Side-chain swaps in a minibinder against a Flavobacteriaceae porin family protein

The target is a porin family protein from Flavobacteriaceae, possibly a single domain of it.

Target sequence: MELTGKIGKSSFRYYVSGHPSSSLNSINFGINGDYYLNKTWSIQTGLLYQKMGGTTYNSEFKIDYVNIPFNMNWHFGKTKKWNLNFGIIQSFRTNNSMAQNILGATIKNTQTAINLGLGYRIKINNTIGILLDYQFLSGMNNVDKDEIYSIKNKGGNINLGTIIKI

Starting binder sequence: SLEKKIILIMNIGMYYFVIFLKYLATEERKEVKELIDNFDGGKGQDYYKFLKEEHFGNQIAEKVFSPIIVSAYEDILDLKKEL

The predicted pose of the binder on its target:
């Protein structure tokens, strides 16, 4: 089993009926856990803080989420340094005061997203490693609670992490 | 065991998935059709043997994907030994 603490840069946009906003740049961070089924496959979960949303001309639309991913993680290459992870992220909104001031919309408490990520691992010793990864996230459901708009989040993260074998 | 067989099937799937990605990234579309037509006919093993002899090709995509395909098949062979 491995635990990975990671932090990185995020760039997200919201889409209103398929039309994108400008990007919102932010920081994401959290912890992943990987349970290995064998040398090539692990099940990945975690607890990560993630801002989504986007910008308009003079306004920011921020949705703060705690993300819980449920991913399969394929480790490949001769030394299994590379990984391709994919699955579903369940997001739980944490900001109440910010969500209504940007668009006037009431934002749902939850979001379901799909994710696809590519990671590269550098072994430091038998216990500690370094992770560099890139994650794509695409929201599947409308986050407008009243469904006046059709609002979906899409974006990606670039992260650096420390892997600890347990 | 059932668990090991499922993992083997997943690794076989990823082997063919990377072959498919290589074809999408290159101009070698006819091999995708052959793989589909001969799924149980052993073409996957023949392709591994061809690549194992370092017939990776010269395009950047070929140099990226060919080693991945080789190592993915070697993982399949290792999993079969456990059955």
């Amino acid at each position: 089993m491995e635990l990975t603490g990671k932090i990185g840069k995020s760039s997200f946009r919201y889409y209103v009926s398929g039309h994108p906003s400008s990007s919102l740049n932010s920081i994401n961070f959290g912890i992943n856990g990987d349970y290995y089924l064998n040398k090539t496959w692990s099940i990945q979960t975690g607890l990560l803080y993630q801002k989504m949303g986007g910008t308009t001309y003079n306004s920011e639309f921020k949705i703060d989420y705690v993300n819980i991913p449920f991913n399969m993680n394929w480790h490949f290459g001769k030394t299994k340094k590379w990984n391709l992870n994919f699955g579903i992220i369940q997001s739980f909104r944490t900001n109440n005061s910010m969500a209504q001031n940007i668009l006037g919309a009431t934002i749902k408490n939850t979001q379901t997203a799909i994710n696809l990520g590519l990671g590269y691992r550098i072994k430091i010793n038998n216990t500690i490693g370094i992770l560099l990864d890139y994650q794509f996230l695409s929201g599947m459901n409308n986050v407008d609670k009243d469904e006046i708009y059709s609002i979906k989040n899409k974006g990606g993260n670039i992260n650096l992490g420390t892997i600890i074998k347990i | 065991s059932l668990e090991k067989k499922i993992i083997l099937i997943m690794n076989i799937g990823m082997y063919y998935f990377v072959i498919f990605l290589k074809y999408l990234a290159t101009e070698e579309r006819k091999e995708v059709k052959e793989l589909i037509d001969n799924f149980d006919g052993g073409k996957g093993q023949d392709y591994y043997k061809f690549l194992k002899e370092e017939h990776f090709g010269n395009q950047i995509a070929e140099k990226v994907f060919s080693p991945i395909i080789v190592s993915a098949y070697e993982d399949i062979l290792d999993l079969k030994k456990e059955l």

All structures and outcomes described here come from computation, and none has been measured in the laboratory.

1. The first variant makes two swaps in the binder's second helix, I68V and S71N. Ile68 rests against the target's Phe76, and Ser71 against the target's loop residue Gly77. The result is a large predicted loss, so the starting design remains the running best. The variant cannot be placed reliably on the target. A shorter side chain at 68 or a bulkier polar one at 71 could disturb the fit, but this pair cannot tell us which.

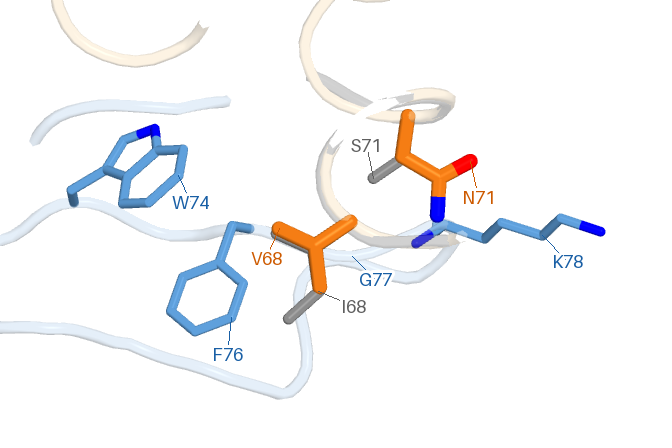
I68V and S71N on the earlier pose, with old side chains gray, new ones orange, and target residues Trp74, Phe76, Gly77 and Lys78 blue. Only one of the repeated predictions is pictured each time, with dashes for its possible hydrogen bonds; the text goes by what most predictions agree on, which may be fewer bonds.

2. D46E and N58L change second-helix residues that have no consistent contact with the target. The modelled interface improves, and this variant becomes the running best. Neither new side chain settles against the target, although the binder's Asn11 gains a hydrogen bond to target Trp41. Glutamate and leucine both suit helices better than the residues they replace, so a steadier helix is a plausible explanation.

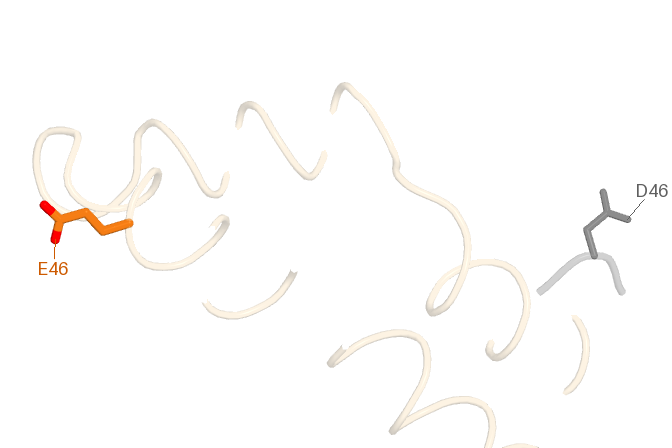
D46E, with no target residue near enough to be drawn.

3. P67A replaces a second-helix proline that also makes no lasting target contact. The swap is predicted to be helpful and is carried forward. Ala67 stays off the target, but the binder shifts: its Ile7 reaches target Thr40, its Met14 reaches target Phe86, and its Asn11 hydrogen-bonds to target Trp74 instead of Thr40 and Trp41. Binder Val18 eases away from that same Trp74. Proline lacks the backbone NH needed for helical hydrogen bonding, so removing it probably lets the helix settle differently.

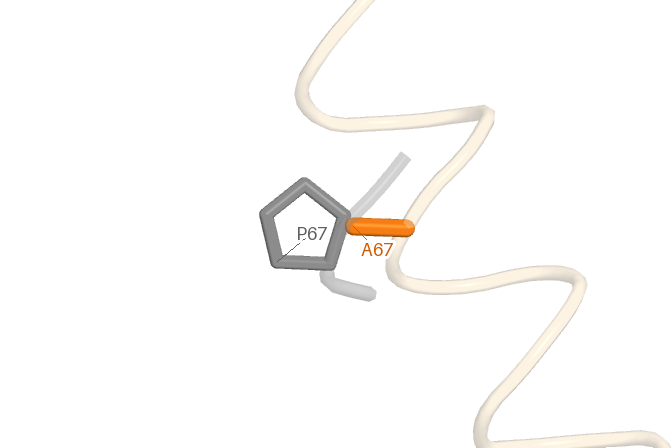
P67A, shown without target residues because none lies close by.

4. Next come M14F and D75N. Met14, on the first helix, lies among the target's Trp41, Trp74 and Phe86. Asp75, on the second, touches target Gly77, hydrogen-bonds to its backbone and forms a salt bridge with target Lys80. This variant ranks far lower and is dropped. No dependable binding arrangement emerges. A rigid ring may fit poorly where flexible methionine sits, and asparagine lacks the charge for a salt bridge, so either swap could be responsible.

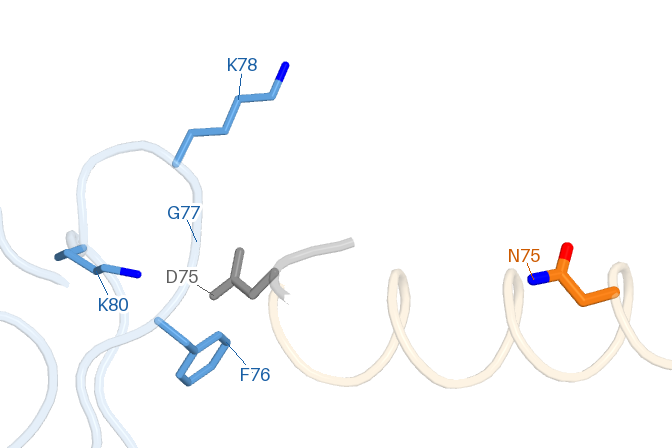
D75N on the earlier pose, beside target Phe76, Gly77, Lys78 and Lys80.

5. V18L and F50L put a leucine into each helix. Val18 only grazes the target's Trp74 and Leu84, whereas Phe50 lies against the target's strand residues Arg13 and Tyr15 and loop residue Pro20. The modelled interface deteriorates sharply, and neither swap is kept. The binder's position becomes uncertain. Losing Phe50 seems the likelier cause, since leucine cannot offer the broad, flat face that suits arginine, tyrosine and proline.

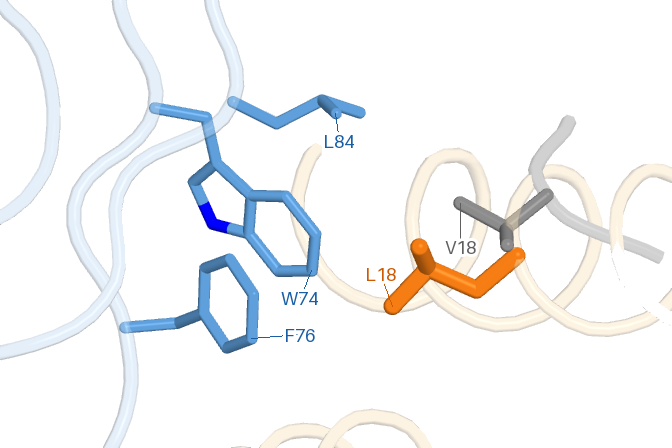
V18L with target Trp74, Phe76 and Leu84.

6. L58N restores the original asparagine at a position away from the target, while S71A removes the hydroxyl from Ser71, which now sits against target Phe76. Together they bring a large predicted loss, and the running best stands. Ala71 still meets that ring, but the binder's Phe50 loses its hold on target Arg13, Tyr15 and Pro20. Leu58 may help position that stretch of helix, though a contribution from S71A cannot be excluded.

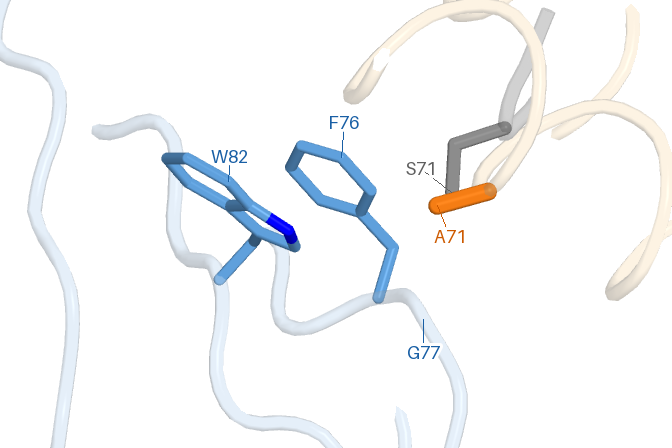
S71A near target Phe76, Gly77 and Trp82.

7. Y47F and F65L alter two aromatic residues of the second helix. Tyr47 leans on the target's Pro20, and Phe65 brushes the target's Leu116. The pair is predicted to be very harmful and is set aside. With no trustworthy placement of the binder, there are no new contacts to inspect. The tyrosine hydroxyl or the phenylalanine ring may matter more than these modest contacts suggest.

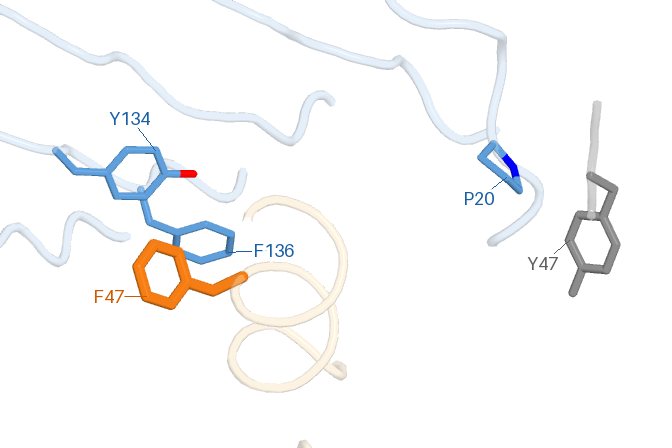
Y47F on the earlier pose, with target Pro20, Tyr134 and Phe136.

8. G57K is paired with S71V, both in the second helix. Gly57 has no regular target partner, and Ser71 touches target Phe76. This is a predicted gain, and both swaps join D46E, N58L and P67A in the running best. Val71 keeps the Phe76 contact, and Lys57 makes no steady contact of its own. Valine may give the ring a better nonpolar surface, and replacing glycine may stiffen the helix, but the credit cannot be divided.

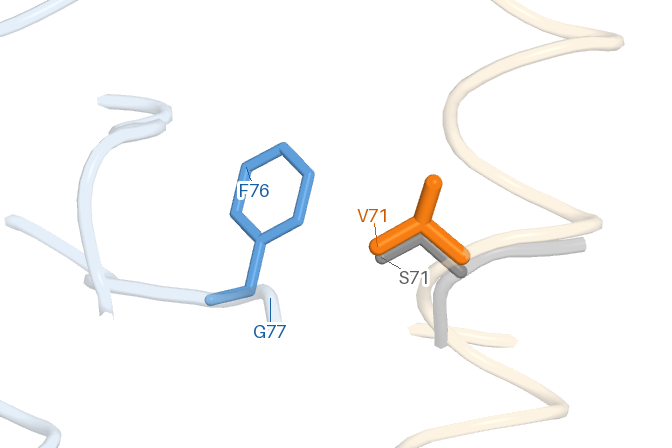
S71V beside target Phe76 and Gly77.

9. This variant combines E3M and F50S. Glu3, early in the first helix, lightly touches target Asn38, while Phe50 covers target Arg13, Tyr15 and Pro20. It ranks far below the running best and is discarded. Met3 remains as marginal as the glutamate, but Ser50 loses the whole patch, and the binder's Glu53 loses its salt bridge to target Arg13. The missing ring is the probable cause, as it may also hold the arginine within reach of Glu53.

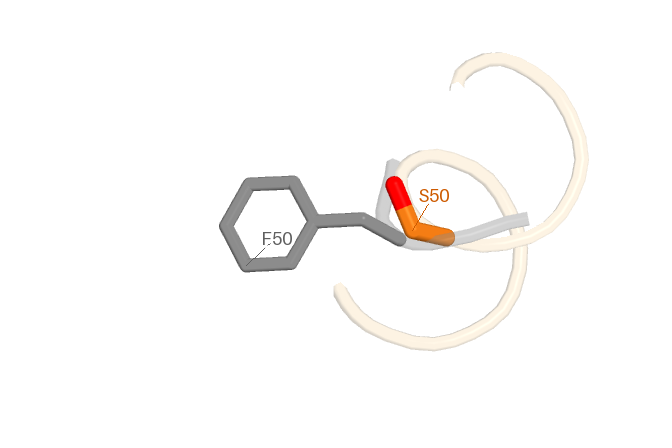
F50S, with no target residue within drawing distance.

10. Y47F returns, now with F65M. As before, Tyr47 contacts target Pro20 and Phe65 skims target Leu116. The modelled interface deteriorates greatly, so both original residues stay. The binder shifts, and neither new side chain holds a target contact. Binder Leu21 also parts from target Leu116, and binder Phe50 from target Tyr15. Both this variant and variant 7 remove the hydroxyl at 47 and the ring at 65, so it remains unclear which matters.

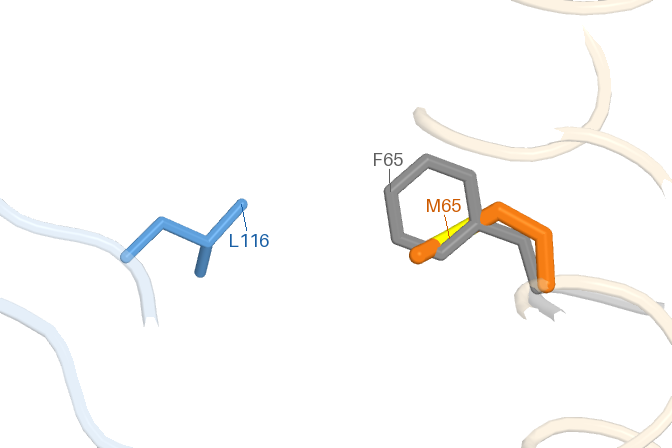
F65M with target Leu116.

11. L21F and A72L enlarge one side chain on each helix. Leu21 meets the target's Leu116, and Ala72 sits against the target's Trp74. A large predicted loss follows, leaving the running best unchanged. The variant finds no well-defined position. Crowding is a reasonable guess: where an alanine already reaches a tryptophan, there may be little room for leucine, and the new ring at 21 could also push the surfaces apart.

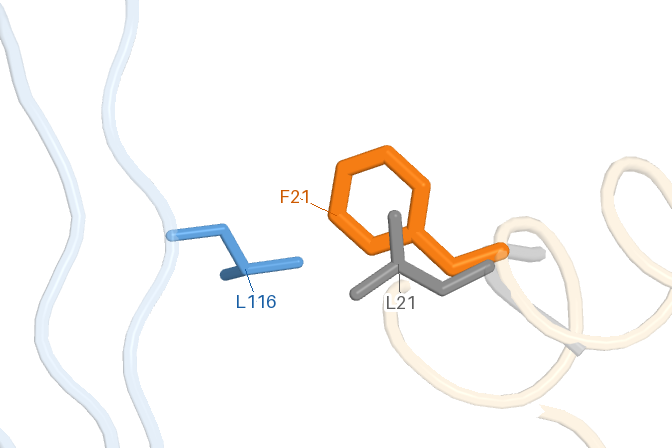
L21F next to target Leu116.

12. M14W and E53Y introduce two aromatic side chains. Met14 nestles among target Trp41, Trp74 and Phe86, and Glu53, on the second helix, pairs with target Arg13. These swaps are predicted to be strongly harmful and are not retained. The complex is too uncertain to yield contacts. Tryptophan, like phenylalanine earlier, may be too bulky and rigid for position 14, but again the accompanying swap removes a salt bridge.

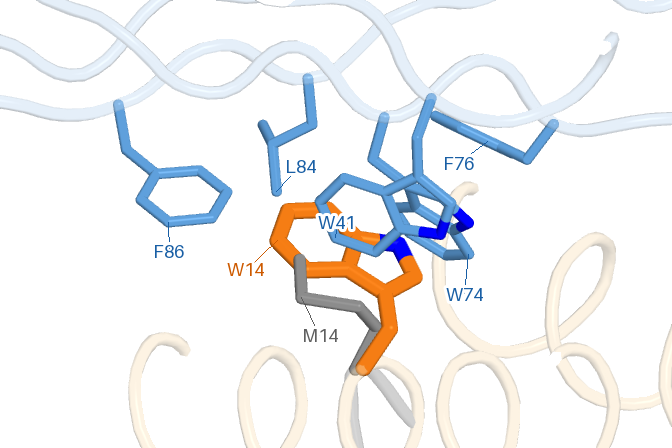
M14W on the earlier pose, among target Trp41, Trp74, Phe76, Leu84 and Phe86.

13. E3R reverses the charge of Glu3, which just reaches target Asn38, and I68V shortens Ile68, which lies against target Phe76 and Leu118. The pair is predicted to be harmless, ranking about level with the running best, which stays in place. Arg3 has no steady partner, while Val68 preserves the isoleucine's contacts. This tolerance points toward S71N as the trouble in variant 1, although the binder has changed since then.

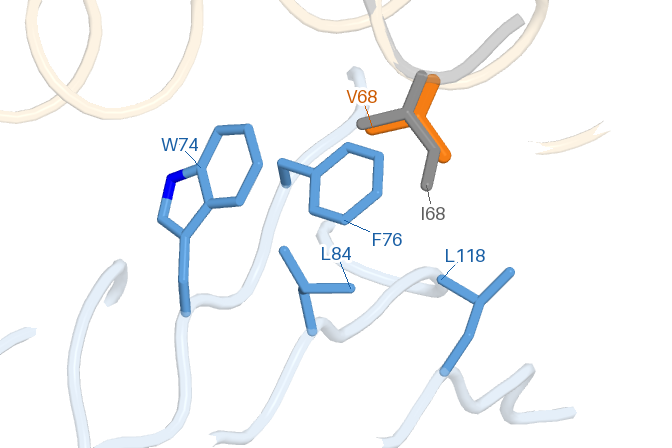
I68V with target Trp74, Phe76, Leu84 and Leu118.

14. V18L and E34K both fall in the first helix. Val18 is at the edge of contact with target Trp74 and Leu84, and Glu34 has no stable target contact. The ranking hardly moves, and neither swap is adopted. Leu18 now presses on target Trp74, Lys34 stays clear, and binder Phe65 takes over from Leu21 against target Leu116. Leucine appears to fit at 18, which strengthens the case against F50L in variant 5.

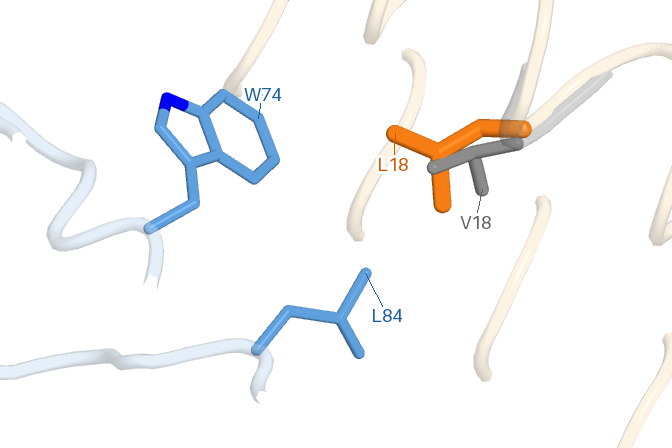
V18L beside target Trp74 and Leu84.

15. I68Y is a single swap at the isoleucine that touches target Phe76 and Leu118. The variant ranks far lower, and Ile68 is kept. Tyr68 retains those partners, adds target Trp82, Asn83 and Leu84, and hydrogen-bonds to the target backbone at Asn83 and Gly119. Binder Phe65 and Val71 also gain contacts with target Leu118 and Trp82, respectively. These additions do not explain the loss. Burying a large ring with a polar tip may carry a cost in strain or displaced water that outweighs them.

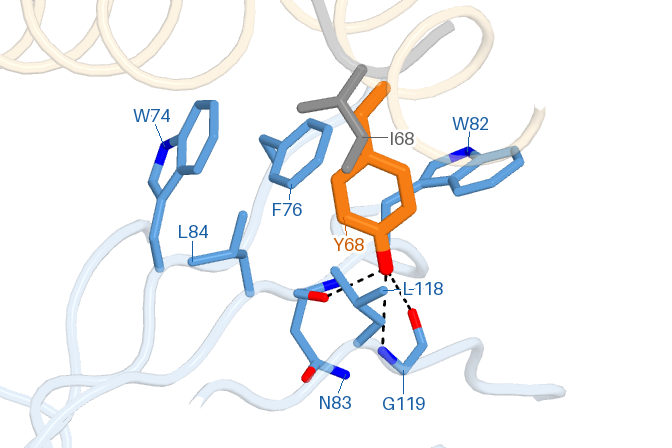
I68Y among target Trp74, Phe76, Trp82, Asn83, Leu84, Leu118 and Gly119.

16. M14Q and V71A change residues facing the target's aromatic rings: Met14 contacts Trp41, Trp74 and Phe86, and Val71 contacts Phe76. The predicted loss is large, and the running best holds. No reliable model of the complex results. Glutamine is close to methionine in size but polar, so it may be costly to bury here, while alanine offers less nonpolar surface than valine. Either or both could account for the drop.

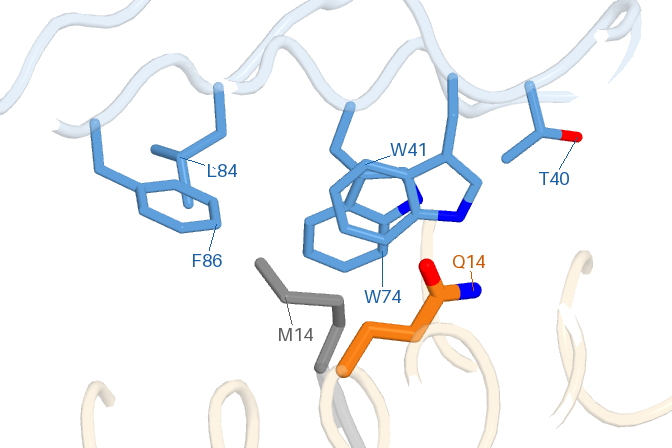
M14Q with target Thr40, Trp41, Trp74, Leu84 and Phe86.

The best design overall is variant 8, which carries D46E, G57K, N58L, P67A and S71V. It ranks far higher than the starting design, and its interface is predicted with confidence.

Final binder sequence: SLEKKIILIMNIGMYYFVIFLKYLATEERKEVKELIDNFDGGKGQEYYKFLKEEHFKLQIAEKVFSAIIVVAYEDILDLKKEL

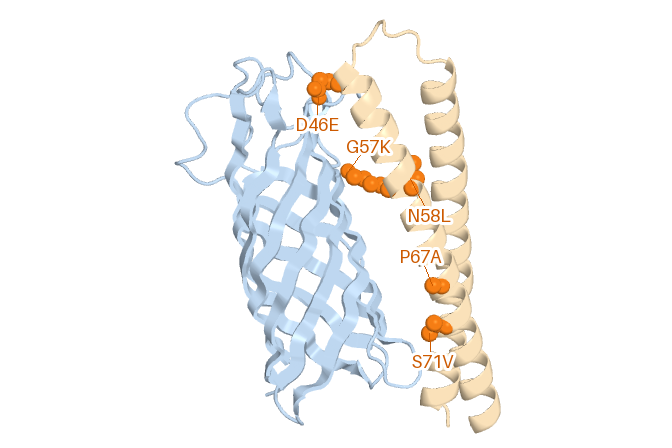
The final complex, with the target pale blue, the binder pale orange, and side chains that differ from the start as orange spheres.

The predictions favor a binder that covers the target's aromatic strands with nonpolar side chains of modest size. Binder Met14 sits among target Trp41, Trp74 and Phe86, with binder Met10 on Trp41 and a small Ala72 on Trp74. Binder position 68 takes isoleucine or valine against target Phe76 and Leu118, and valine suits position 71 beside the same ring. Binder Leu21 extends this surface to target Leu116, and binder Ile7 to target Asn38 and Thr40.

At a second patch, the models favor aromatic rings: binder Phe50 over target Arg13, Tyr15 and Pro20, with binder Tyr47 on the same proline. The best design also keeps its polar links, from binder Asn11 to target Trp74 and from the acidic Glu53 and Asp75 to target Arg13 and Lys80. Away from the interface, helix-friendly residues appear useful, most clearly alanine in place of Pro67.

The clearest things to avoid in the binder are proline at 67, tyrosine at 68 and loss of the ring at 50. On the weaker evidence of paired swaps, the predictions also disfavor aromatic or polar residues at 14, asparagine at 58 or 71, extra bulk at 21 and 72, neutral residues at 53 and 75, and changing Tyr47 and Phe65 together. Extra contacts alone do not ensure a better predicted interface with this target.